A helical minibinder against a bacterial DUF1573 protein

We start with a 63-residue minibinder that lays its second and third helices across the strands of its target, a bacterial DUF1573 domain-containing protein. Every structure and outcome here is a computational prediction, untested by experiment.

Target: MTQFSQAVVAWGNPDFKAAVKCDIEQLSVNELPLQQGLRNGSVALDDDIQAMILNVQESDTSIRVKAGIFYKSIIAGCSCADDPTPVDEVDEHCEVQININKASGEATITLLQD

Starting design: DNQELEELFDEAEELAQDLDDPADREKFSSLIERARDEDNPEEAYSYLLRIYKILKQRNKRKQ

A model of the two together, with the target as the first chain:
């Protein structure tokens, strides 16, 4: 389960969006559906993630966050290692919905398909 | 430079409207507006640059 500790601590605080953005930007391909969200490359990278918070909704027990995830990918194939052309990183964007349990800080992350 | 940022916003919107998929046009136009509404101009520029690069990539693929 993914922990959104900074977001939960900051809930009700003006810094909440910055806190949840920070929690997202520390995640990896193991926690974010970056590979599933690819539109341009074939292998997702997680070393340059930037999150944009699009919407925040609250219920009694949870916080629902819609976020845009900017990240990088590469176009990988059989010829990349032997090709003298440099391997180009390409820019990616996907949208996710994050449901954070207020009591535990545990969250689920779902890719939003367009 | 504020003039450079405003020019980048204008170009990004033009690129978004050139996309073939209406859902993508709406999505990226909405993302550009979200970046424009960001209070911190350094963050607004950062988001816009990412959006711009994606749009350039997608419009290149049409050629």
């Amino acid at each position: 389960m993914t922990q959104f500790s900074q977001a939960v601590v900051a809930w009700g605080n003006p810094d909440f969006k910055a806190a949840v953005k920070c929690d997202i930007e520390q995640l990896s391909v193991n926690e974010l559906p970056l590979q599933q969200g690819l539109r341009n490359g074939s292998v997702a990278l997680d070393d340059d993630i930037q999150a944009m918070i699009l919407n925040v909704q609250e219920s009694d027990t949870s916080i629902r966050v819609k976020a845009g995830i900017f990240y990088k990918s590469i176009i990988a194939g059989c010829s990349c290692a032997d090709d003298p052309t440099p391997v180009d990183e390409v820019d990616e964007h996907c949208e996710v919905q994050i449901n954070i349990n207020k009591a535990s800080g545990e969250a689920t992350i779902t890719l939003l398909q367009d | 430079d504020n003039q450079e940022l405003e020019e980048l916003f204008d170009e990004a919107e033009e690129l978004a409207q050139d996309l073939d998929d209406p859902a993508d046009r709406e999505k990226f136009s909405s993302l550009i507006e979200r970046a424009r509404d960001e209070d911190n101009p350094e963050e607004a520029y950062s988001y816009l640059l990412r959006i711009y690069k994606i749009l350039k990539q997608r419009n290149k693929r049409k050629q």

Along the binder's third helix, Tyr47 lies against the target's Gln50 and Met52 and hydrogen bonds to its Lys21 and Ala51 backbone. Binder Arg50 forms a salt bridge with target Asp48, and joins Ile51 and Ile54 around target Phe70. Further along, Lys53, Ile54 and Gln57 meet the target strand from Val90 to His93. On the second helix, Leu31 touches target His93, Arg34 reaches target Met52 and Leu54, and Asp24 pairs with target Arg39. This is our first working design, and each variant is compared with the working design of the moment.

1. We mutate isoleucine 51 to glutamate and isoleucine 54 to asparagine, and predicted affinity decreases sharply. Both isoleucines rested on target Phe70, and the variant has no reliable pose. A charge and a polar amide are probably poor replacements beside an aromatic ring, though we cannot apportion the loss between them.

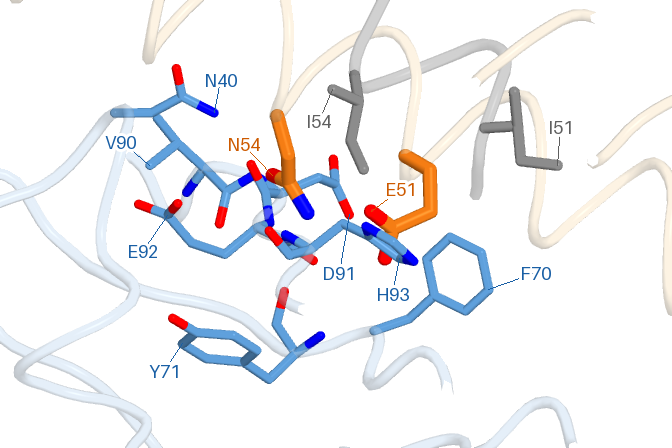
Isoleucine 51 to glutamate and isoleucine 54 to asparagine on the earlier pose near target Phe70, with old side chains gray, new ones orange and target residues blue. Throughout, dashed lines are the polar contacts of just the one model drawn; the text goes by what most predictions agree on, which may be fewer bonds.

2. Changing lysine 27 to glutamine, leucine 31 to phenylalanine and alanine 35 to glycine is predicted to destabilize the complex severely. Lys27 sat near the like charge of target Arg39, Leu31 touched target His93, and Ala35 grazed target Met52. The variant cannot be placed with confidence, so contacts offer no explanation. Glycine may weaken the helix.

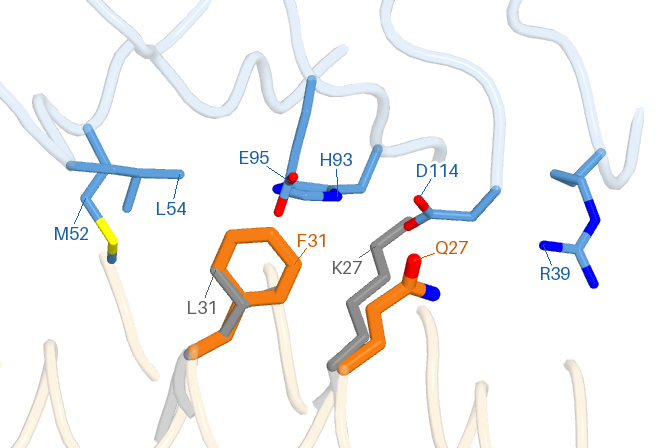
Leucine 31 to phenylalanine and lysine 27 to glutamine on the earlier pose, near target Arg39 and His93.

3. With tyrosine 47 to leucine and glutamine 57 to glutamate, predicted affinity is essentially unchanged. Leucine gives up the tyrosine's hydrogen bonds but keeps target Gln50 and Met52 and reaches Phe70. Residue 57 leaves target Val90 and Asp91 for Asn40. Salt bridges also trade places: Asp24 loses target Arg39, while Lys27 gains target Asp114 and Glu43 gains target Lys21. Gains and losses may cancel, and we keep the starting design.

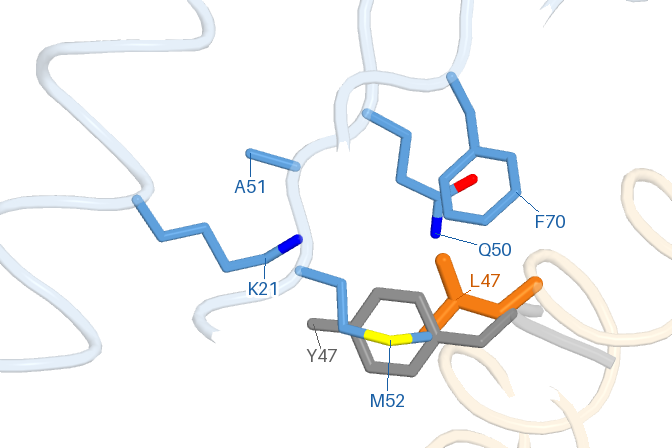
Tyrosine 47 to leucine beside target Lys21, Gln50, Met52 and Phe70.

4. Next come leucine 31 to isoleucine and lysine 53 to arginine, and the predicted effect is neutral. Ile31 adds target Met52 to the existing His93 contact. Arg53 forms a salt bridge with target Asp91 but also approaches the positive Lys72, while binder Gln57 loses its packing against that aspartate. Neither mutation is retained.

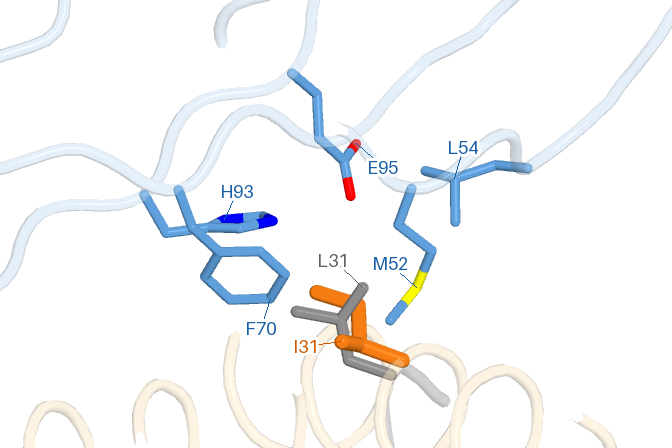
Leucine 31 to isoleucine near target Met52 and His93.

5. The variant with alanine 35 to leucine and arginine 50 to isoleucine underperforms badly in silico. Leu35 now leans on target Met52, and Ile50 still touches target Phe70. But the arginine's bonds to target Asp48 and Gln50 are gone, and binder Ser46 and Tyr47 also let go of that glutamine. Losing this polar network is the likeliest cause, although Leu35 could contribute.

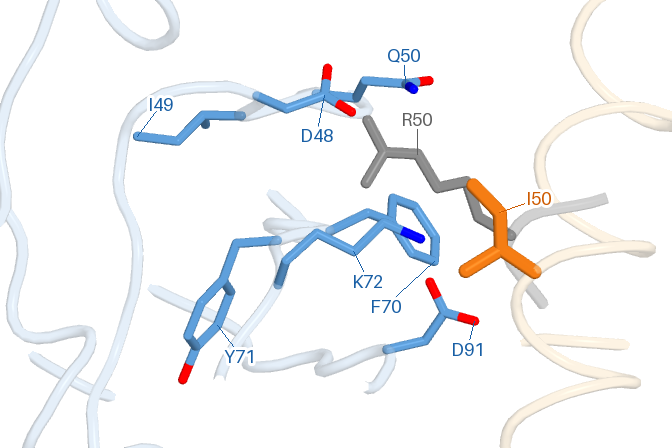
Arginine 50 to isoleucine among target Asp48, Gln50 and Phe70.

6. For arginine 50 to tyrosine with lysine 53 to tyrosine, the predicted effect is strongly negative. The binder shifts, bringing both rings onto target Met52 and Phe70, with Tyr50 hydrogen bonding to target Glu95. The Asp48 salt bridge disappears, and Lys53's contact with target Asp91 goes too. The new aromatic packing apparently cannot replace what the positive side chains did beside these target aspartates.

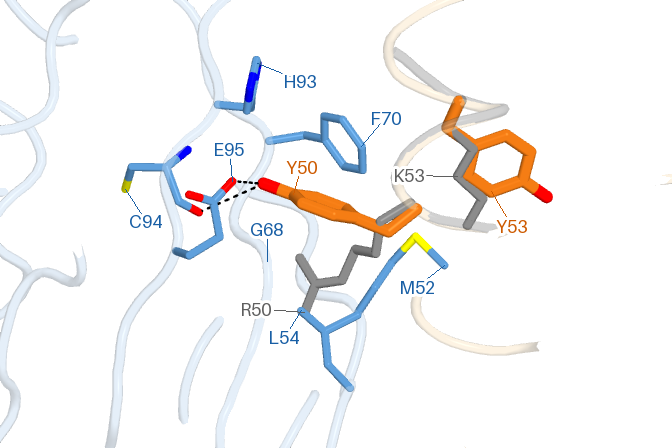
Arginine 50 and lysine 53 to tyrosine, with the old binder laid onto the new pose, near target Met52, Phe70 and Glu95.

7. Pairing lysine 53 to arginine with isoleucine 54 to glutamate brings a large decrease in predicted affinity. Arg53 again bridges to target Asp91. Glu54, however, abandons target Phe70 and the Asp91 to His93 stretch for a hydrogen bond to Asn40. Since Arg53 was tolerated in variant 4, suspicion falls on the glutamate, which brings negative charge to an already acidic strand.

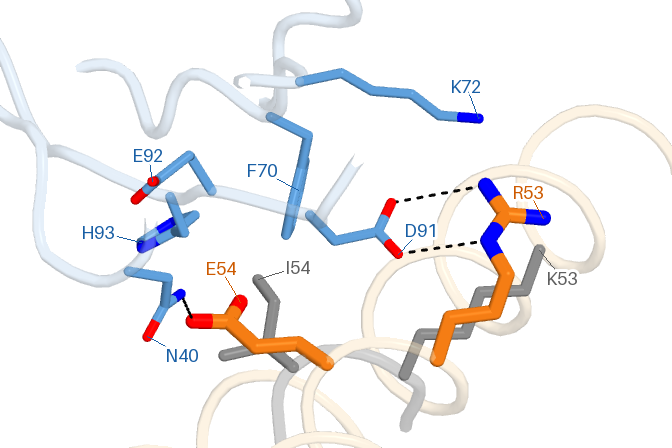
Isoleucine 54 to glutamate and lysine 53 to arginine near target Asn40, Phe70 and Asp91.

8. Now we take lysine 27 to serine, leucine 31 to methionine and tyrosine 47 to glutamate. The variant underperforms by a wide margin in silico, and no dependable pose emerges. Leucine was tolerated at 47, so a charge where the ring covered target Met52 is a plausible problem. The lost Lys27 and Leu31 side chains, formerly near target Arg39 and His93, could also matter.

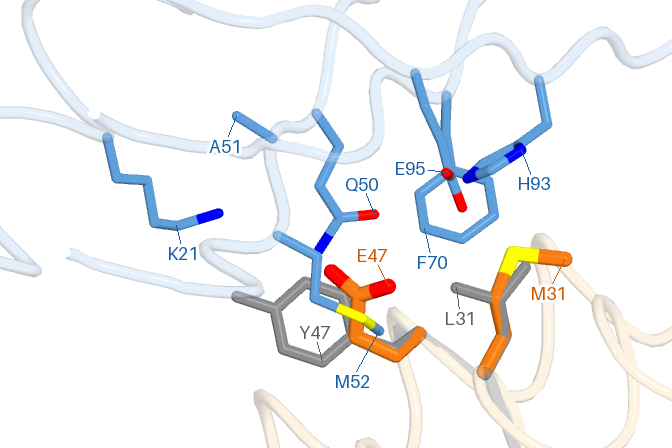
Tyrosine 47 to glutamate and leucine 31 to methionine on the earlier pose, near target Lys21, Met52 and His93.

9. Mutating aspartate 24 to proline and arginine 34 to methionine leaves the complex about as stable in prediction. Pro24 loses the salt bridge to target Arg39. Met34 keeps the packing on target Met52 and Leu54 without the arginine's hydrogen bond to the Ile53 backbone. Neither polar contact seems essential, though a new bridge from Glu43 to target Lys21 may compensate. The working design stays.

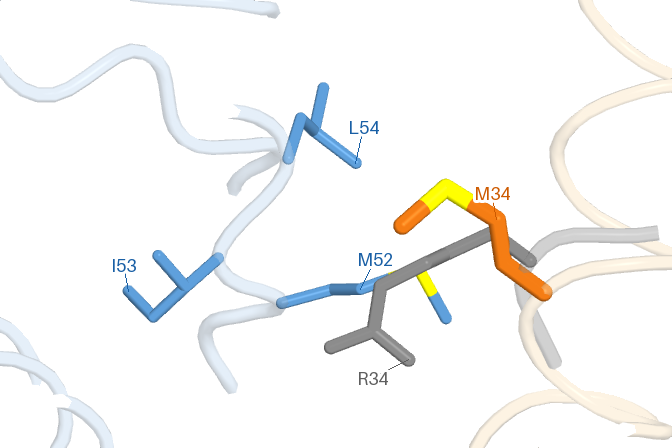
Arginine 34 to methionine over target Met52, Ile53 and Leu54.

10. Leucine 31 to tyrosine, together with glutamate 43 to aspartate, performs on a par with the working design in silico. Tyr31 spreads beyond target His93 to Met52, Leu54 and Phe70, and hydrogen bonds to His93 and Glu95. Asp43 makes no lasting contact where the glutamate brushed target Lys21, and Asp24 loses its salt bridge. There is evidently room for a ring at 31, but the extra contacts bring no net gain, so we move on without it.

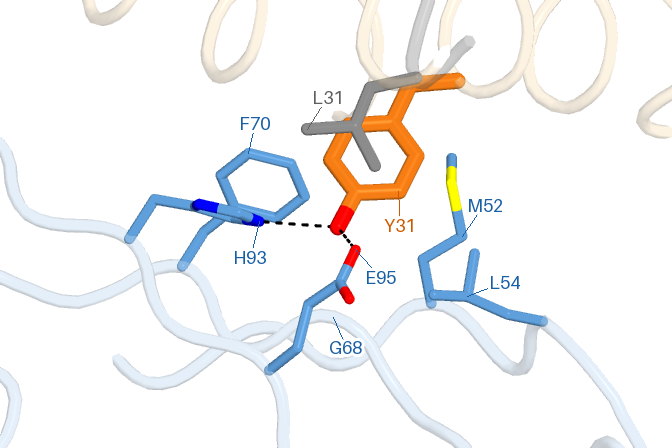
Leucine 31 to tyrosine among target Met52, Leu54, Phe70, His93 and Glu95.

11. We change phenylalanine 28 to tryptophan and glutamine 57 to arginine, and predicted affinity increases. Phe28 had no steady partner, whereas the larger indole reaches target His93, taking over from Leu31, which now lies on target Leu54. Arg57 trades target Val90 and Asp91 for Asn40. Meanwhile, Glu43 engages target Lys21 and Gln50, and Tyr47 settles against target Ala51. Either mutation could be responsible, and both enter the working design.

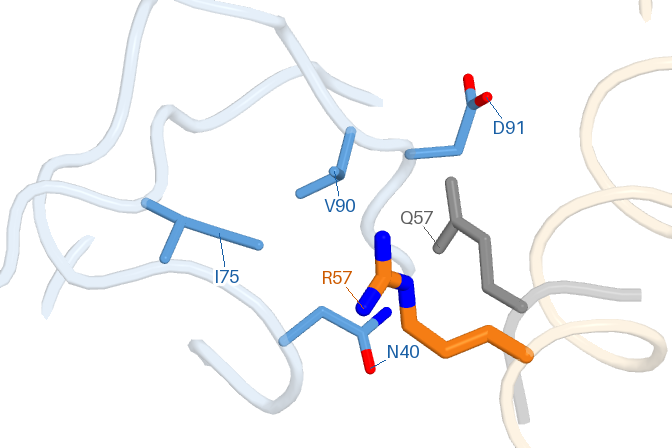
Glutamine 57 to arginine near target Asn40, Val90 and Asp91.

12. On this background, leucine 31 to isoleucine, aspartate 37 to arginine and tyrosine 52 to arginine have no appreciable predicted effect. Residue 31 moves from target Leu54 to Met52, exchanging one nonpolar partner for another. Binder positions 37 and 52 stay clear of the target before and after, which may explain why new charges there are tolerated. None is carried forward.

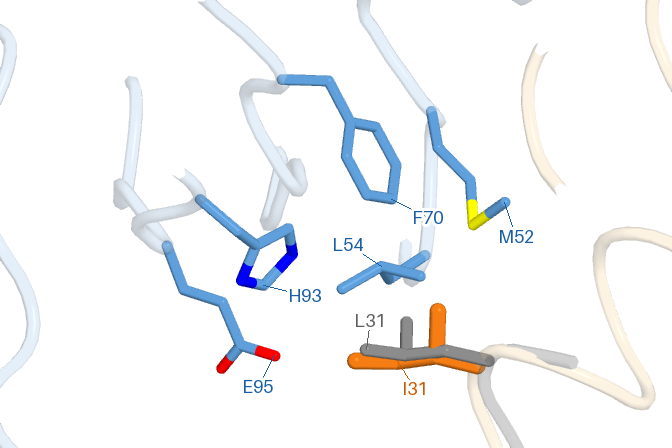
Leucine 31 to isoleucine beside target Met52 and Leu54.

13. Leucine 31 to proline, arginine 50 to alanine and isoleucine 51 to arginine are together predicted to destabilize the complex greatly. No credible pose remains, and each mutation is suspect. Proline interrupts a helix where leucine met target Leu54, alanine cannot bridge to target Asp48, and arginine puts a charge where isoleucine covered target Phe70.

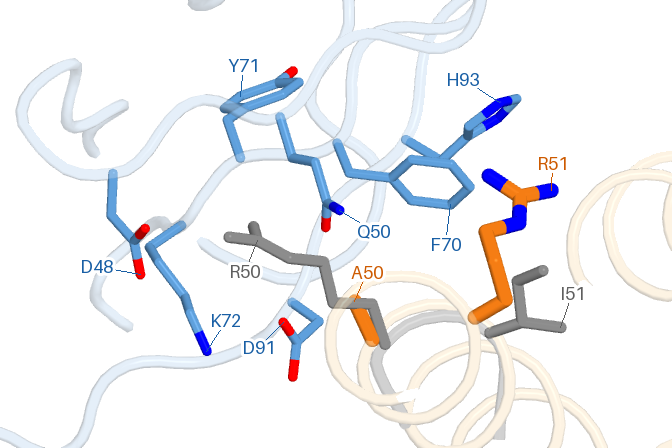
Arginine 50 to alanine and isoleucine 51 to arginine on the earlier pose, near target Asp48 and Phe70.

14. When we return tryptophan 28 to phenylalanine and mutate tyrosine 47 to valine and arginine 57 to isoleucine, the predicted effect is negative. Phe28 loses target His93, which Leu31 picks up again. Val47 still touches target Gln50, Met52 and Phe70 but cannot make the tyrosine's hydrogen bonds, and Ile57 contacts target Asn40 and Val90. Because leucine was tolerated at 47, the missing bonds need not be the cause; we have also removed both mutations from variant 11.

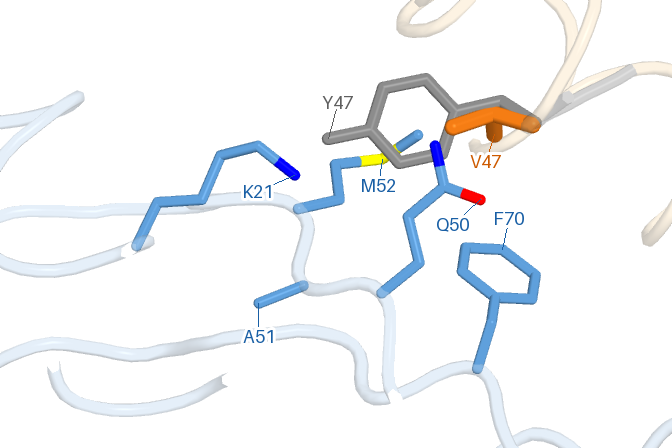
Tyrosine 47 to valine near target Lys21, Gln50, Ala51, Met52 and Phe70.

15. With isoleucine 54 to glycine and arginine 58 to histidine, predicted affinity decreases steeply. Gly54 only skims target Asp91, leaving the rest of the isoleucine's site empty, and Tyr47 loses target Ala51 and Phe70. His58 removes a like-charge encounter with target Arg39, but any relief is probably outweighed by lost packing and a more flexible helix.

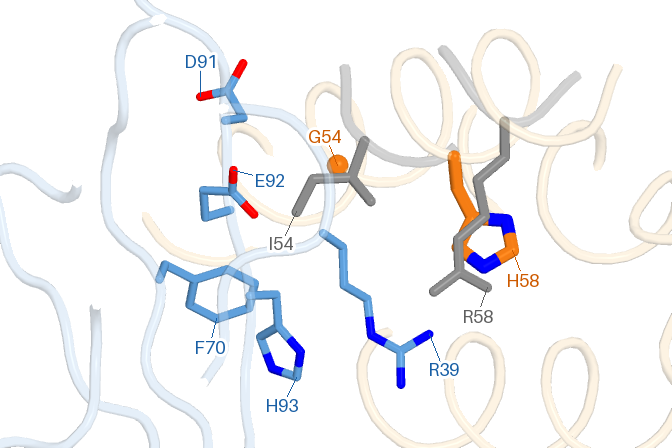
Isoleucine 54 to glycine and arginine 58 to histidine near target Arg39, Phe70 and Asp91.

16. The combination of glutamate 43 to glutamine, isoleucine 54 to arginine and arginine 57 to phenylalanine heavily underperforms in silico. Gln43 keeps a hydrogen bond to target Gln50 but loses the Lys21 salt bridge. Arg54 still follows the target's Asp91 to His93 strand, yet leaves Phe70 and approaches the positive Arg39. Phe57 rests on target Asn40 and Val90. The result fits a need for nonpolar bulk at 54 without isolating it.

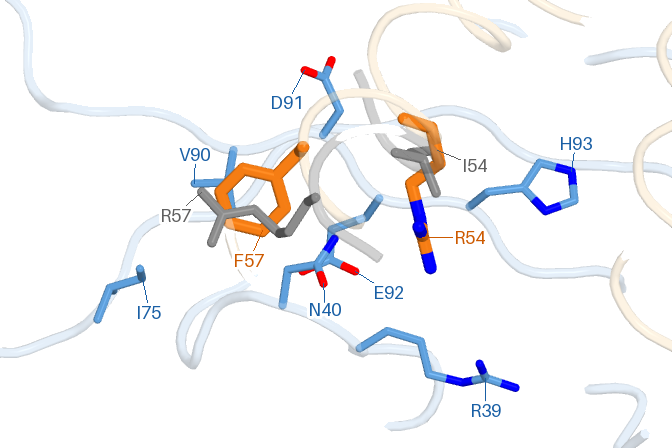
Isoleucine 54 to arginine and arginine 57 to phenylalanine near target Arg39, Asn40, Val90 and Asp91.

17. Aspartate 1 to serine, arginine 34 to isoleucine and lysine 53 to arginine are predicted to stabilize the complex. Residue 1 has no steady target contact in either form. Ile34 keeps the contact with target Met52, now with a wholly nonpolar side chain. Arg53 adds a salt bridge to target Asp91, and Arg50 no longer sits near target Lys72. Related changes were neutral in variants 4 and 9, so we cannot credit any one mutation. All three join the working design.

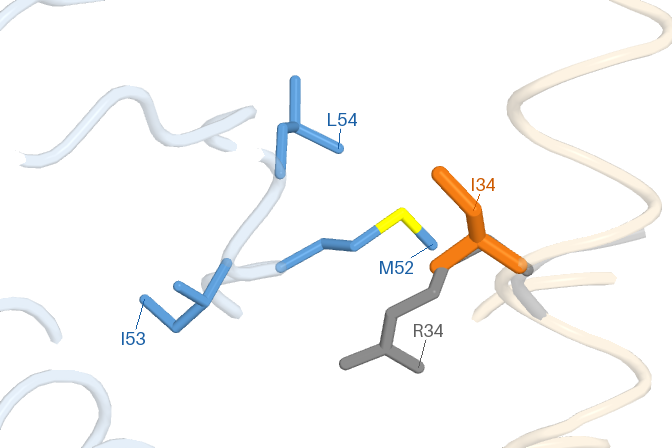
Arginine 34 to isoleucine beside target Met52, Ile53 and Leu54.

This is the best design overall. It carries Ser1, Trp28, Ile34, Arg53 and Arg57, has a confidently modelled interface, and far outperforms the start in silico.

Final design: SNQELEELFDEAEELAQDLDDPADREKWSSLIEIARDEDNPEEAYSYLLRIYRILKRRNKRKQ

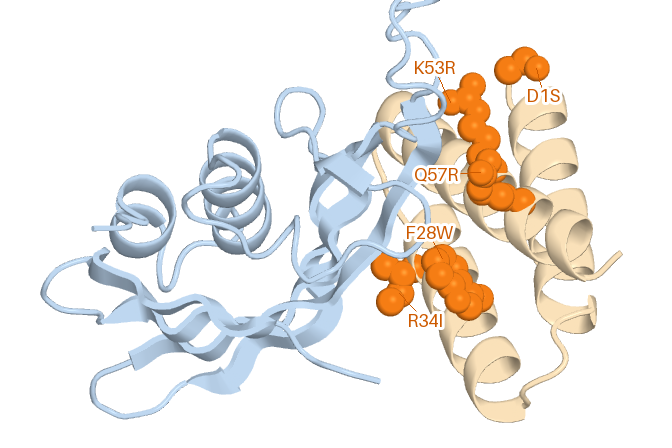
The whole final complex, with the target pale blue, the binder pale orange and side chains that differ from the start as orange spheres.

So what does this target want? The predictions favor nonpolar cover over its Phe70 and Met52, edged with complementary charges. The binder's third helix carries the interface: isoleucines at 51 and 54 against target Phe70, tyrosine at 47, where leucine is also tolerated, and arginine at 50 for target Asp48 and Gln50. Around these, the best design pairs Glu43 with target Lys21, Arg53 with target Asp91 and Lys27 with target Asp114, and rests Arg57 on target Asn40. The second helix is more accommodating at 31 and 34, with tryptophan at 28 reaching target His93 and aliphatic side chains meeting target Met52 and Leu54.

The predictions argue against charge at binder positions 47, 51 and 54, against giving up Arg50, and against glycine or proline in the middle of the contacting helices. These lessons come from combined mutations, and are firmest at 50 and 54, where every variant with a replacement loses much of its predicted affinity.